The target is a type VI secretion lipoprotein of the VC_A0113 family, from Methylococcaceae.

Target sequence: MKRSRFVPVLSFVLLQACGSAPPAPPAPVPEPPTVVNLKISSAANLNADAIGAGAPVMLRIYQLRETSAFNSADFFSLFDKDQATLSAEMARKQELLIKPNDHLSLSLQLEPDIKTLGIFAAFRLLDNAQWRAMLPVTAHQTQTAEIKLQGNTVRVEPLQPGINKP

Starting nanobody, numbered sequentially rather than by an antibody scheme: EVQLQASGGGLVQPGGSLRLSCAASGITSRYTRRSWYRQAPGKQREVVATILGRDFTYYQDSVEGRFTISRDMAKNTVYLQMNSLKPEDTAVYFCNADAIGGEVEEYWGQGTQVTVSS

Structure prediction before any mutation:
């Protein structure tokens, strides 16, 4: 009985080389953070006081999940009762004192569910004032915007990357 | 009718302290901005400190860290605590009430003299 039986064993060893597992999938690429860089500036005539001099103003920046409550609110509802008025639409707020002739920068890292920054300025005089503005937010992007305060007006404008004009 | 009564002025040595009070009557809106102004001889009236709502405050640079504005909502009274007083703080101090986000209405108290001298 000279029939070789060791050849089947070599074939069986090759079956144990079932080691070509699929390549691991690439690691997930993390989503970029949502960032808004704000450049805030104000004029000399900001929020004129009782004697006609430019005066500081309270500026609030609301991080909003939805905008309907912010858009429908009156001034006093935001000024005095903003948490109750905005309810679940507001995730956070920042409150700043803005002086006349001011220049400052603020960088906000936002949760991905934030859709808009609601901008509120507590101006002394509301007649013909613009005390409210909005900035749309795009998730997972870095945006730059300018907030300008002059007289009784707050404005917000998106900036293109790399533009540094006044 | 809104009336503002300022009090607490006086003569004090440099480094001393005074507390001014401004009691108000007839104010019906909690949205009223309350301020202290001062006027030195030969100078224009200038804002010293302001309080918005319950506790949002701001100050003229020359008094920040030395003066504190506060309000008692129940007594409808605003205070100016003045510490580390300097001769340049010598002035007549006026309290003011102003509507926030409303009509152009302003109310002034009578002045109270603060004199800082050795």
């Amino acid at each position: 009985m000279k029939r070789s039986r060791f050849v089947p064993v070599l074939s069986f060893v090759l079956l144990q080389a079932c080691g070509s597992a699929p390549p691991a999938p690439p690691a997930p690429v993390p989503e970029p953070p949502t960032v808004v860089n704000l450049k805030i500036s104000s004029a000399a005539n900001l929020n004129a006081d009782a004697i006609g001099a430019g005066a500081p103003v309270m500026l609030r920046i609301y991080q909003l999940r939805e905008t309907s409550a912010f858009n429908s609110a009156d001034f006093f509802s935001l000024f005095d009762k903003d948490q109750a008025t905005l309810s679940a639409e507001m995730a956070r707020k920042q409150e700043l004192l803005i002086k006349p002739n001011d220049h400052l920068s603020l960088s906000l890292q936002l949760e991905p569910d934030i859709k808009t920054l609601g901008i509120f300025a507590a101006f002394r005089l509301l007649d013909n004032a613009q005390w409210r503005a909005m900035l749309p937010v795009t998730a997972h992007q870095t945006q730059t915007a300018e907030i300008k305060l002059q007289g009784n007006t707050v404005r917000v404008e998106p900036l293109q990357p790399g533009i540094n004009k006044p | 009718e809104v009336q503002l009564q300022a009090s607490g002025g006086g003569l004090v040595q440099p480094g001393g302290s005074l507390r001014l009070s401004c009691a108000a009557s007839g104010i019906t809106s909690r949205y009223t901005r309350r301020s202290w102004y001062r006027q030195a001889p030969g100078k224009q009236r200038e804002v010293v400190a302001t309080i918005l709502g319950r506790d949002f405050t701001y100050y003229q640079d020359s008094v920040e860290g030395r003066f504190t504005i506060s309000r008692d909502m129940a007594k409808n009274t605003v205070y100016l605590q003045m510490n580390s007083l300097k001769p340049e703080d010598t002035a007549v101090y006026f309290c003011n009430a102003d509507a926030i986000g409303g009509e152009v209405e302003e109310y002034w108290g009578q002045g109270t003299q603060v004199t800082v001298s050795s």

All structures and outcomes here are computed predictions, untested by experiment.

Trial 1 makes F56L, D98N and G101S in the starting design, our first template. Binder Phe56, in CDR2, rests on target Met58, Glu95 and Leu97. In CDR3, Asp98 forms a salt bridge with target Arg124, and Gly101 grazes target Phe76, Arg124 and Leu126. With these substitutions, predicted affinity falls sharply, and no reliable pose emerges. Losing the ring or the charge could be responsible, but the trial cannot separate the three changes.

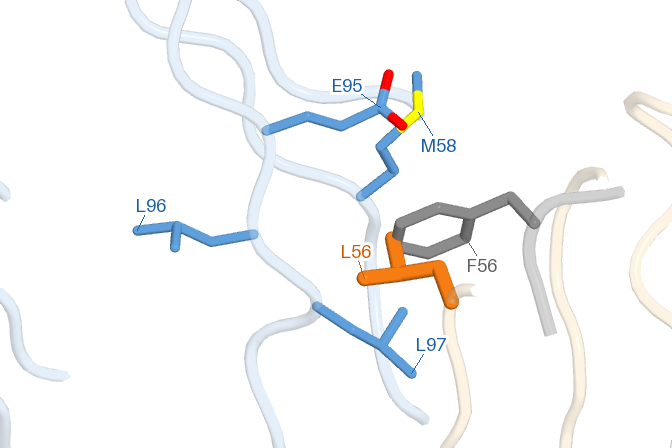
F56L near target Met58, Glu95 and Leu97, with the old side chain gray, the new one orange and target residues blue. These views use one predicted model apiece and draw its polar contacts as dashes; some don't hold up in repeat predictions, and the text doesn't count them.

Trial 2 makes V104N in CDR3, where the valine lies against target Leu125. Against the template, predicted binding is about a tie, so the template stays. Asparagine keeps the same contact, suggesting that it does not require a hydrophobic side chain.

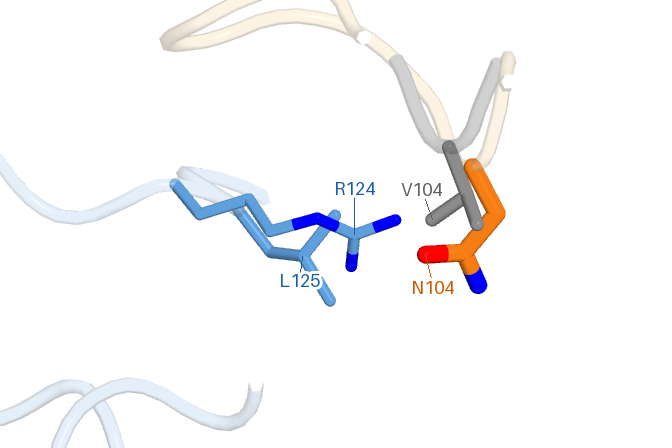
V104N beside target Arg124 and Leu125.

Trial 3 combines R30F, G53R and A99F. Binder Arg30, in CDR1, has no stable partner, while Gly53 in CDR2 brushes target Phe79 and Ala99 in CDR3 brushes target Arg124. Predicted affinity turns out essentially unchanged, and none is kept. Neither phenylalanine gains a contact. Arg53 packs on target Phe79 and hydrogen bonds to its backbone, but repulsion from nearby target Arg60 may cancel the benefit.

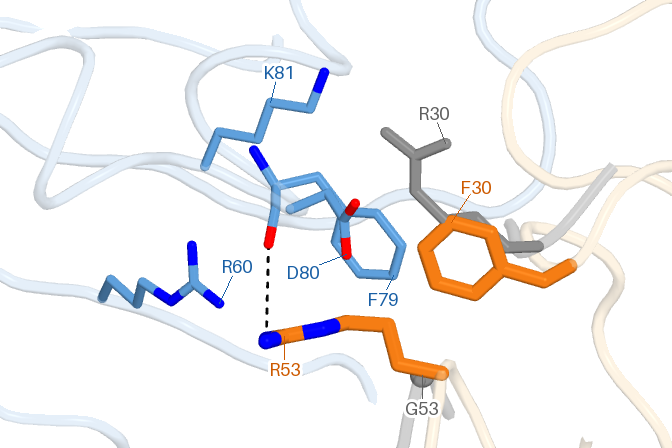
G53R and R30F with target Arg60, Phe79, Asp80 and Lys81.

Trial 4 pairs F56N with Y58M in CDR2. Binder Phe56 covers target Met58, Glu95 and Leu97, and Tyr58 lies on target Pro56 and Leu97. With this pair, modelled affinity drops steeply. The complex cannot be placed with confidence, perhaps because both rings have left a largely hydrophobic patch at once.

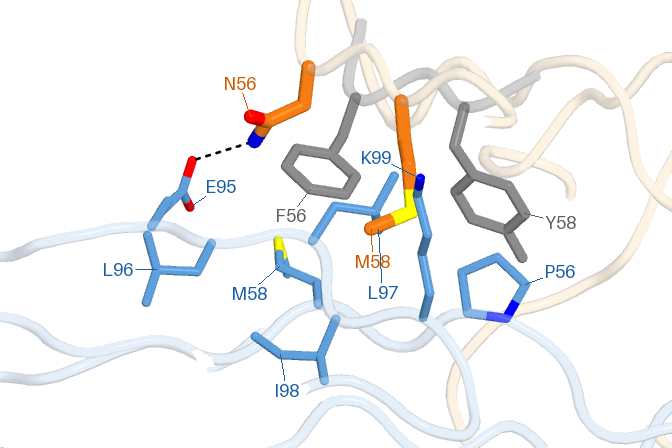
Y58M and F56N near target Pro56, Met58, Glu95, Leu97 and Lys99.

Trial 5 makes R30F, F56R and V104L. Binder Arg30 has no regular contact, Phe56 sits on the patch around target Met58, and Val104 meets target Leu125. In predicted binding, the template has a large advantage. The variant has no dependable pose. R30F was part of a neutral trial and position 104 accepted asparagine, so suspicion falls on placing a charge at 56, against methionine and leucine.

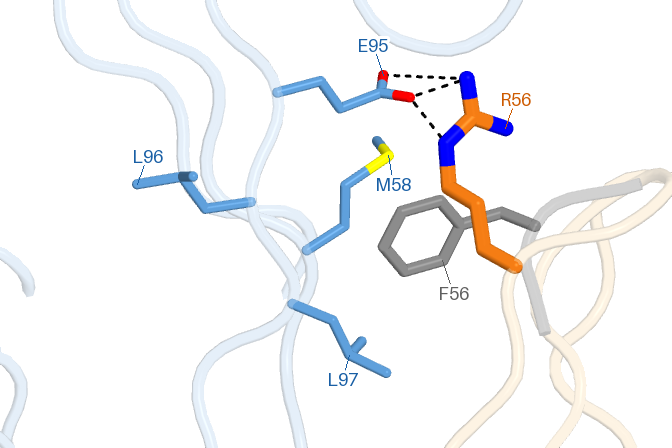
F56R beside target Met58, Glu95, Leu96 and Leu97.

Trial 6 makes F56Y and A99D, changing the binder's ring over target Met58 and Leu97 and the alanine that skims target Arg124. Computed affinity turns out lower, and the pose is uncertain. The added hydroxyl may suit the patch poorly, or the new acid may disturb CDR3.

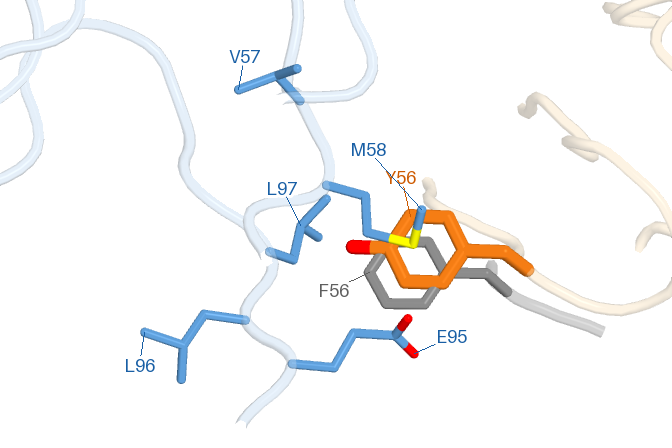
F56Y near target Val57, Met58, Glu95 and Leu97.

Trial 7 combines Y31Q, Y58N and E106Q. Binder Tyr31, in CDR1, packs against target Phe76 and Asp80, and Tyr58 against target Pro56 and Leu97. Glu106, in CDR3, touches target Ala50 and pairs with target Arg124. With these amides, predicted affinity falls, and again no trustworthy pose appears. Removing aromatic packing and a salt bridge together may weaken too many parts of the interface.

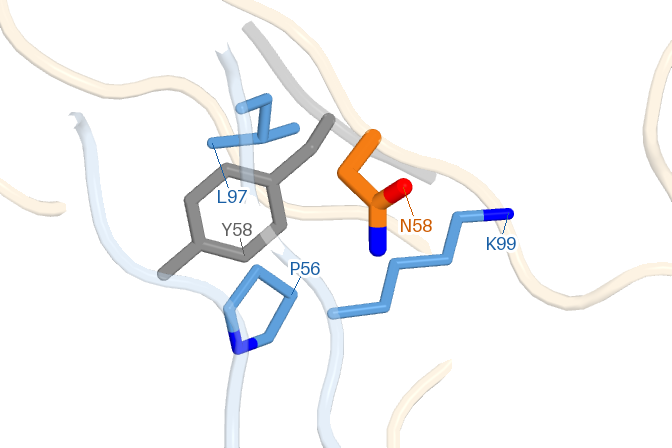
Y58N near target Pro56, Leu97 and Lys99.

Trial 8 makes Y31R and R33Y in CDR1. Binder Tyr31 lies on target Phe76 and Asp80, while Arg33 only just reaches target Asn47 and Arg124. The advantage in predicted binding goes to the variant, which becomes the template. Arg31 packs on target Phe76 and Phe79 and forms a salt bridge with Asp80. Tyr33 packs on target Val57 and hydrogen bonds to the backbone of Met58 and Ala122. Both seem well matched: arginine offers a long stem to rings and a charged tip to an acid, while tyrosine combines packing with a hydroxyl. Their separate contributions are unknown.

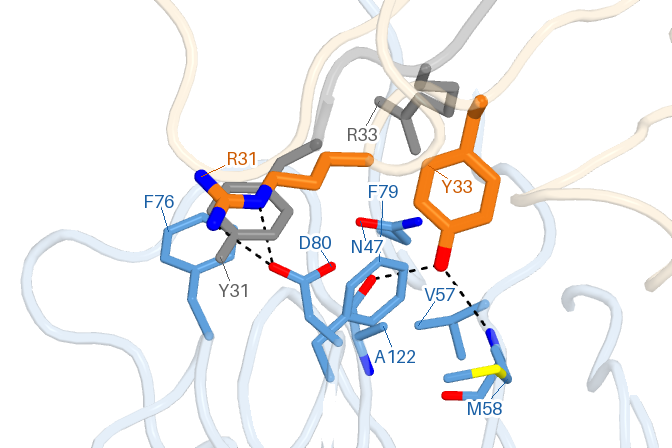
R33Y and Y31R with target Asn47, Val57, Met58, Phe76, Phe79, Asp80 and Ala122.

Trial 9 makes R30Y, F56Y and D98E. Binder Arg30 now grazes target Phe79, Phe56 contacts target Met58, Glu95, Leu96 and Leu97, and Asp98 pairs with target Arg124. Predicted affinity turns out lower. Tyr30 gains packing and a hydrogen bond to target Asp80, and Glu98 preserves the salt bridge. Tyr56 hydrogen bonds to target Glu95 but leaves both leucines, which may cost more than the new bonds return.

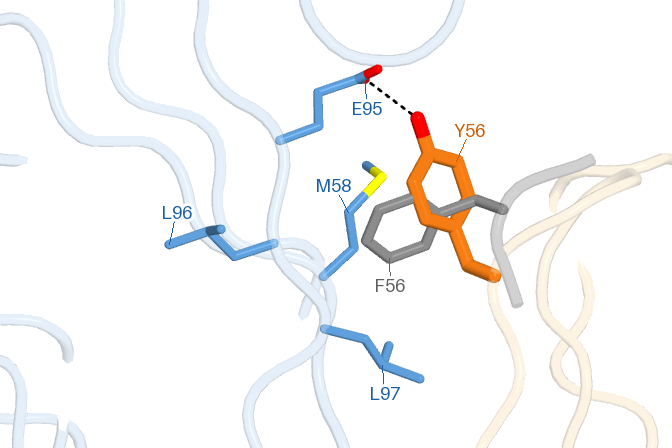
F56Y with target Met58, Glu95, Leu96 and Leu97.

Trial 10 pairs Y33S with T57I. Binder Tyr33 contacts target Val57 and the backbone of Met58 and Ala122, whereas Thr57, in CDR2, brushes target Leu97. With this pair, expected affinity falls. Ile57 adds nothing, and Ser33 has no lasting contact, probably being too short. CDR3 gains backbone hydrogen bonds, but its Ile100 leaves target Phe76 and Leu126.

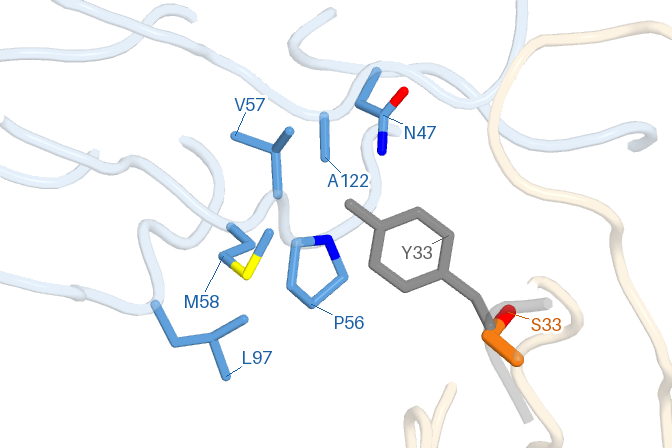
Y33S near target Asn47, Val57, Met58 and Ala122.

Trial 11 combines L52P, F56S and E106G. Binder Leu52, in CDR2, packs on target Met58 and Phe79, Phe56 covers the Met58 patch, and Glu106 contacts target Asp49, Ala50 and Arg124. Predicted binding roughly ties with the template, which stays. Pro52 and Gly106 hardly reach the target, while Ser56 hydrogen bonds to target Glu95. The contacts do not readily explain the tie, though relief of repulsion between Glu106 and target Asp49 and a new backbone bond from Gly101 to target Phe123 may compensate. Phe56 is apparently replaceable in some settings.

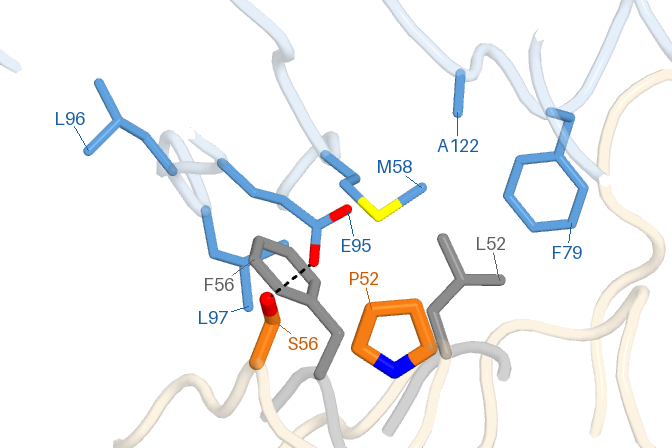
F56S and L52P near target Met58, Phe79, Glu95 and Leu97.

Trial 12 makes Y58P alone, where the binder's tyrosine rests on target Pro56, Leu97 and Lys99. Predicted affinity turns out much higher, and this variant becomes the template. Pro58 retains only target Leu97, so added contact is not the explanation. Proline may stiffen the end of CDR2 or let it seat better.

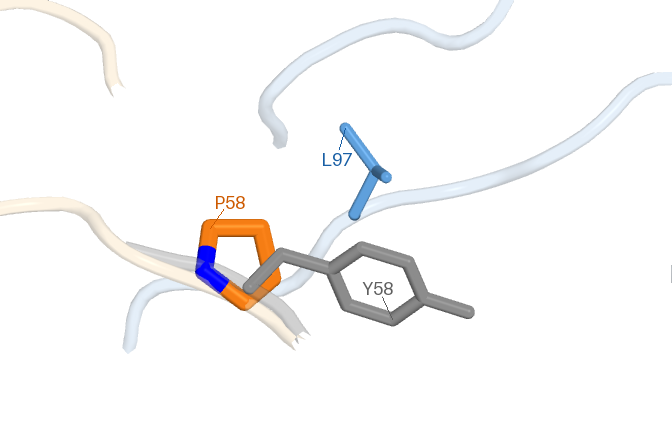
Y58P beside target Leu97, with the old binder superimposed on the new pose.

Trial 13 makes I100F in CDR3. The isoleucine nestles among target Phe75, Phe76, Phe79 and Leu126. With I100F, computed affinity falls. The ring keeps the phenylalanines and reaches target Ala122 and Arg124, but loses Leu126. Binder Asp98 also stops packing on Arg124. This hydrophobic site probably fits a compact, branched side chain better than a large flat one.

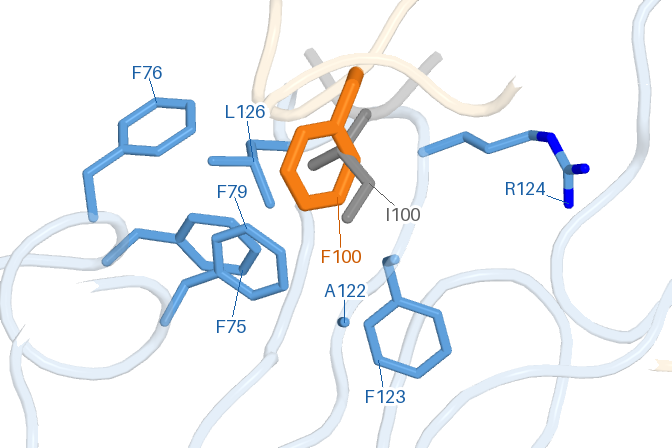
I100F among target Phe75, Phe76, Phe79, Ala122, Arg124 and Leu126.

Trial 14 pairs A99D with G101W. Binder Ala99 skims target Arg124, and Gly101 forms a backbone-to-backbone hydrogen bond with that residue. Predicted binding favors the template. Asp99 forms no salt bridge. Trp101 keeps the backbone bond and packs on target Phe76 and Leu126, but binder Ile100 loses Leu126. The tryptophan may crowd its neighbor, although A99D has now appeared in two weaker variants.

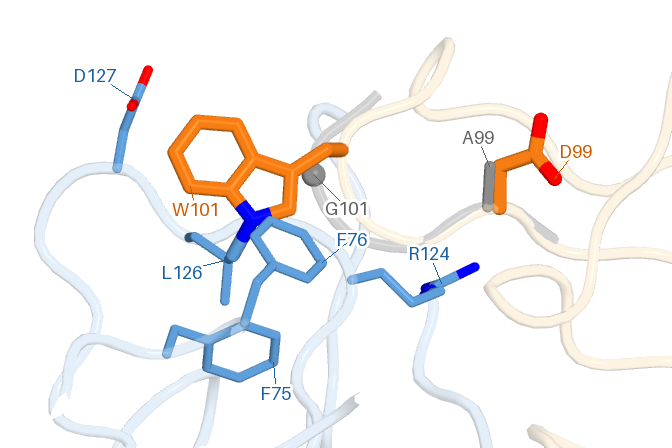
G101W and A99D near target Phe76, Arg124 and Leu126.

Trial 15 makes R31K and Y33L. Binder Arg31 spans target Phe76, Phe79 and Asp80, while Tyr33 meets target Val57 and nearby backbone. Modelled affinity turns out lower. Lys31 keeps the salt bridge but loses target Phe76, and Leu33, lacking a hydroxyl, merely brushes target Pro56. As with Ser33, binder Ile100 leaves target Phe76 and Leu126, suggesting that Tyr33 also helps position CDR3.

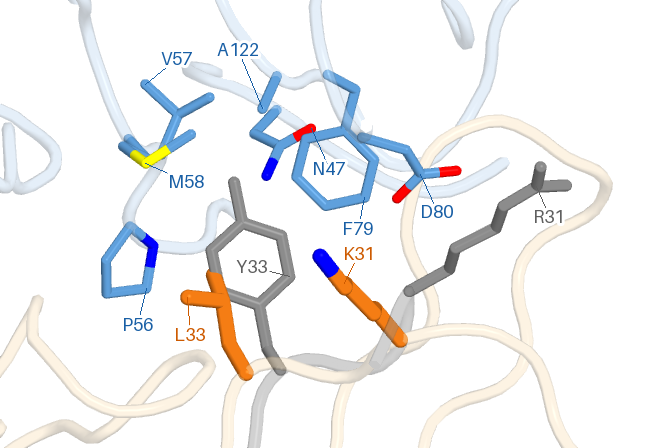
R31K and Y33L near target Pro56, Val57, Met58, Phe79, Asp80 and Ala122.

Trial 16 makes F56I alone, replacing the ring on target Met58, Glu95, Leu96 and Leu97. With F56I, predicted affinity falls sharply. Ile56 makes no persistent contact, and binder Pro58 loses target Leu97. Hydrophobicity alone seems insufficient here. Isoleucine probably lacks the ring's reach, and it offers no polar bond of the kind Ser56 made.

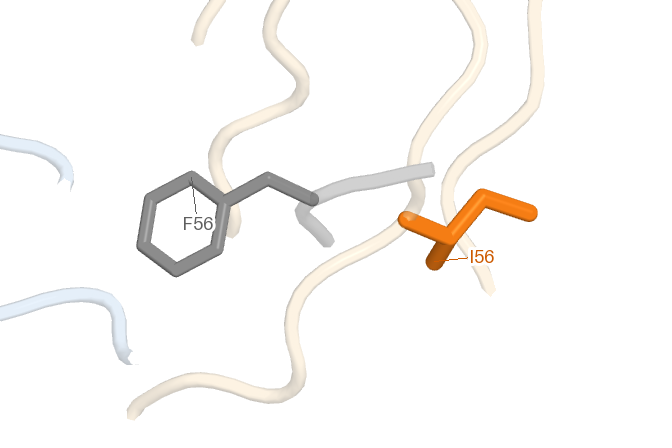
F56I, with the old binder superimposed on the new pose and no target residue near enough to draw.

Trial 17 combines G102R, E103D and V104F in CDR3. Binder Gly102 grazes target Arg124 and Leu125, while Glu103 and Val104 have no stable partners in this template. The variant has the advantage in predicted binding and becomes the template. Phe104 packs on target Asp49, Ala50 and Arg124, whereas Arg102 and Asp103 only brush the loop around target Leu125. Binder Gly101 gains a backbone bond to target Leu126. The ring bridging two target loops is a plausible cause, but it is not tested alone.

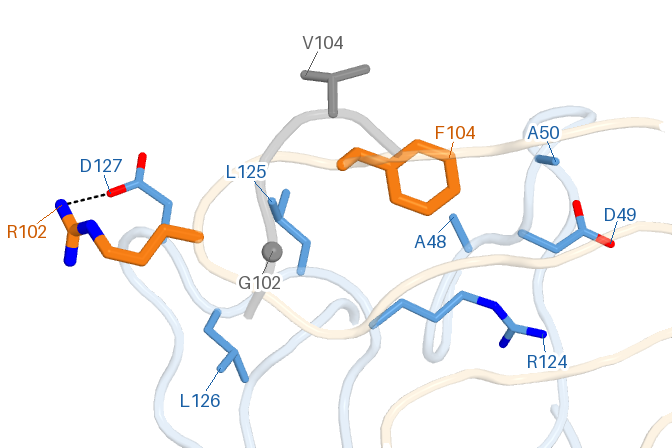
V104F and G102R near target Asp49, Ala50, Arg124 and Leu125, with the old binder superimposed on the new pose.

Trial 18 makes F56L, R102S and F104L. Binder Phe56 now covers target Pro56, Val57, Met58 and Leu97, Arg102 skims target Leu125 to Asp127, and Phe104 lies on target Asp49, Ala50 and Arg124. Predicted affinity turns out much lower. The pose shifts, and binder Tyr33 and Tyr37 lose their hydrogen bonds to target Asn47 and Asp49. Leu104 keeps the ring's partners, but Leu56 holds only target Met58 and Glu95, making F56L the likeliest cause.

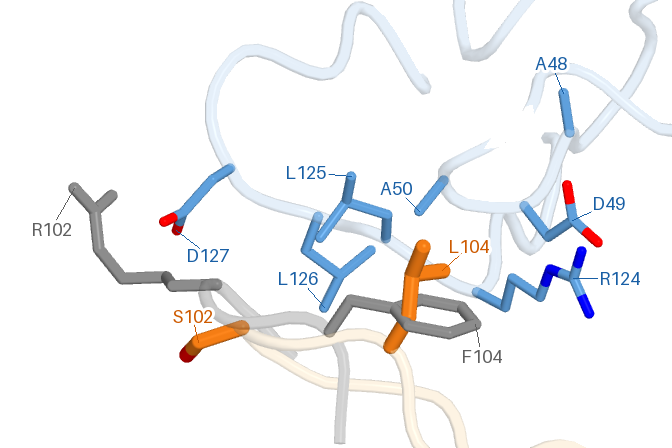
F104L and R102S near target Asp49, Ala50, Arg124, Leu125 and Asp127.

The best design is therefore the template from trial 17, carrying Y31R, R33Y, Y58P, G102R, E103D and V104F. It is predicted to bind far better than the start, with a confidently modelled interface.

Its sequence: EVQLQASGGGLVQPGGSLRLSCAASGITSRRTYRSWYRQAPGKQREVVATILGRDFTPYQDSVEGRFTISRDMAKNTVYLQMNSLKPEDTAVYFCNADAIGRDFEEYWGQGTQVTVSS

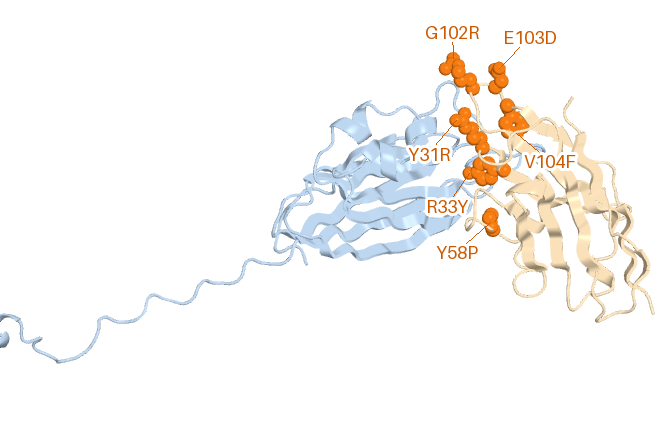
The whole final complex, with the target pale blue, the binder pale orange and side chains that differ from the start as orange spheres.

For this target, the predictions favor shape-matched packing on two hydrophobic patches. Target Pro56, Val57, Met58 and Leu97 are best served by phenylalanine at binder position 56 and proline at 58, with Leu52 alongside. The target's helical Phe75, Phe76 and Phe79 favor isoleucine at 100, with arginine at 31 lying across the edge to pair with target Asp80.

Around these patches, the favored binder has tyrosine at 33 to hydrogen bond with target Asn47 and the Ala122 backbone, an acid at 98 for target Arg124, and glycine at 101 pairing with the target backbone. Phenylalanine at 104 joins framework Tyr37 and Trp108 on the target loop from Asp49 to Ile51.

The predictions argue against added bulk at 100 and probably 101, short side chains at 33, and aspartate at 99, though only the first is tested alone. Above all, they discourage replacing Phe56: apart from one serine variant with accompanying changes, every design without it is predicted to bind more weakly.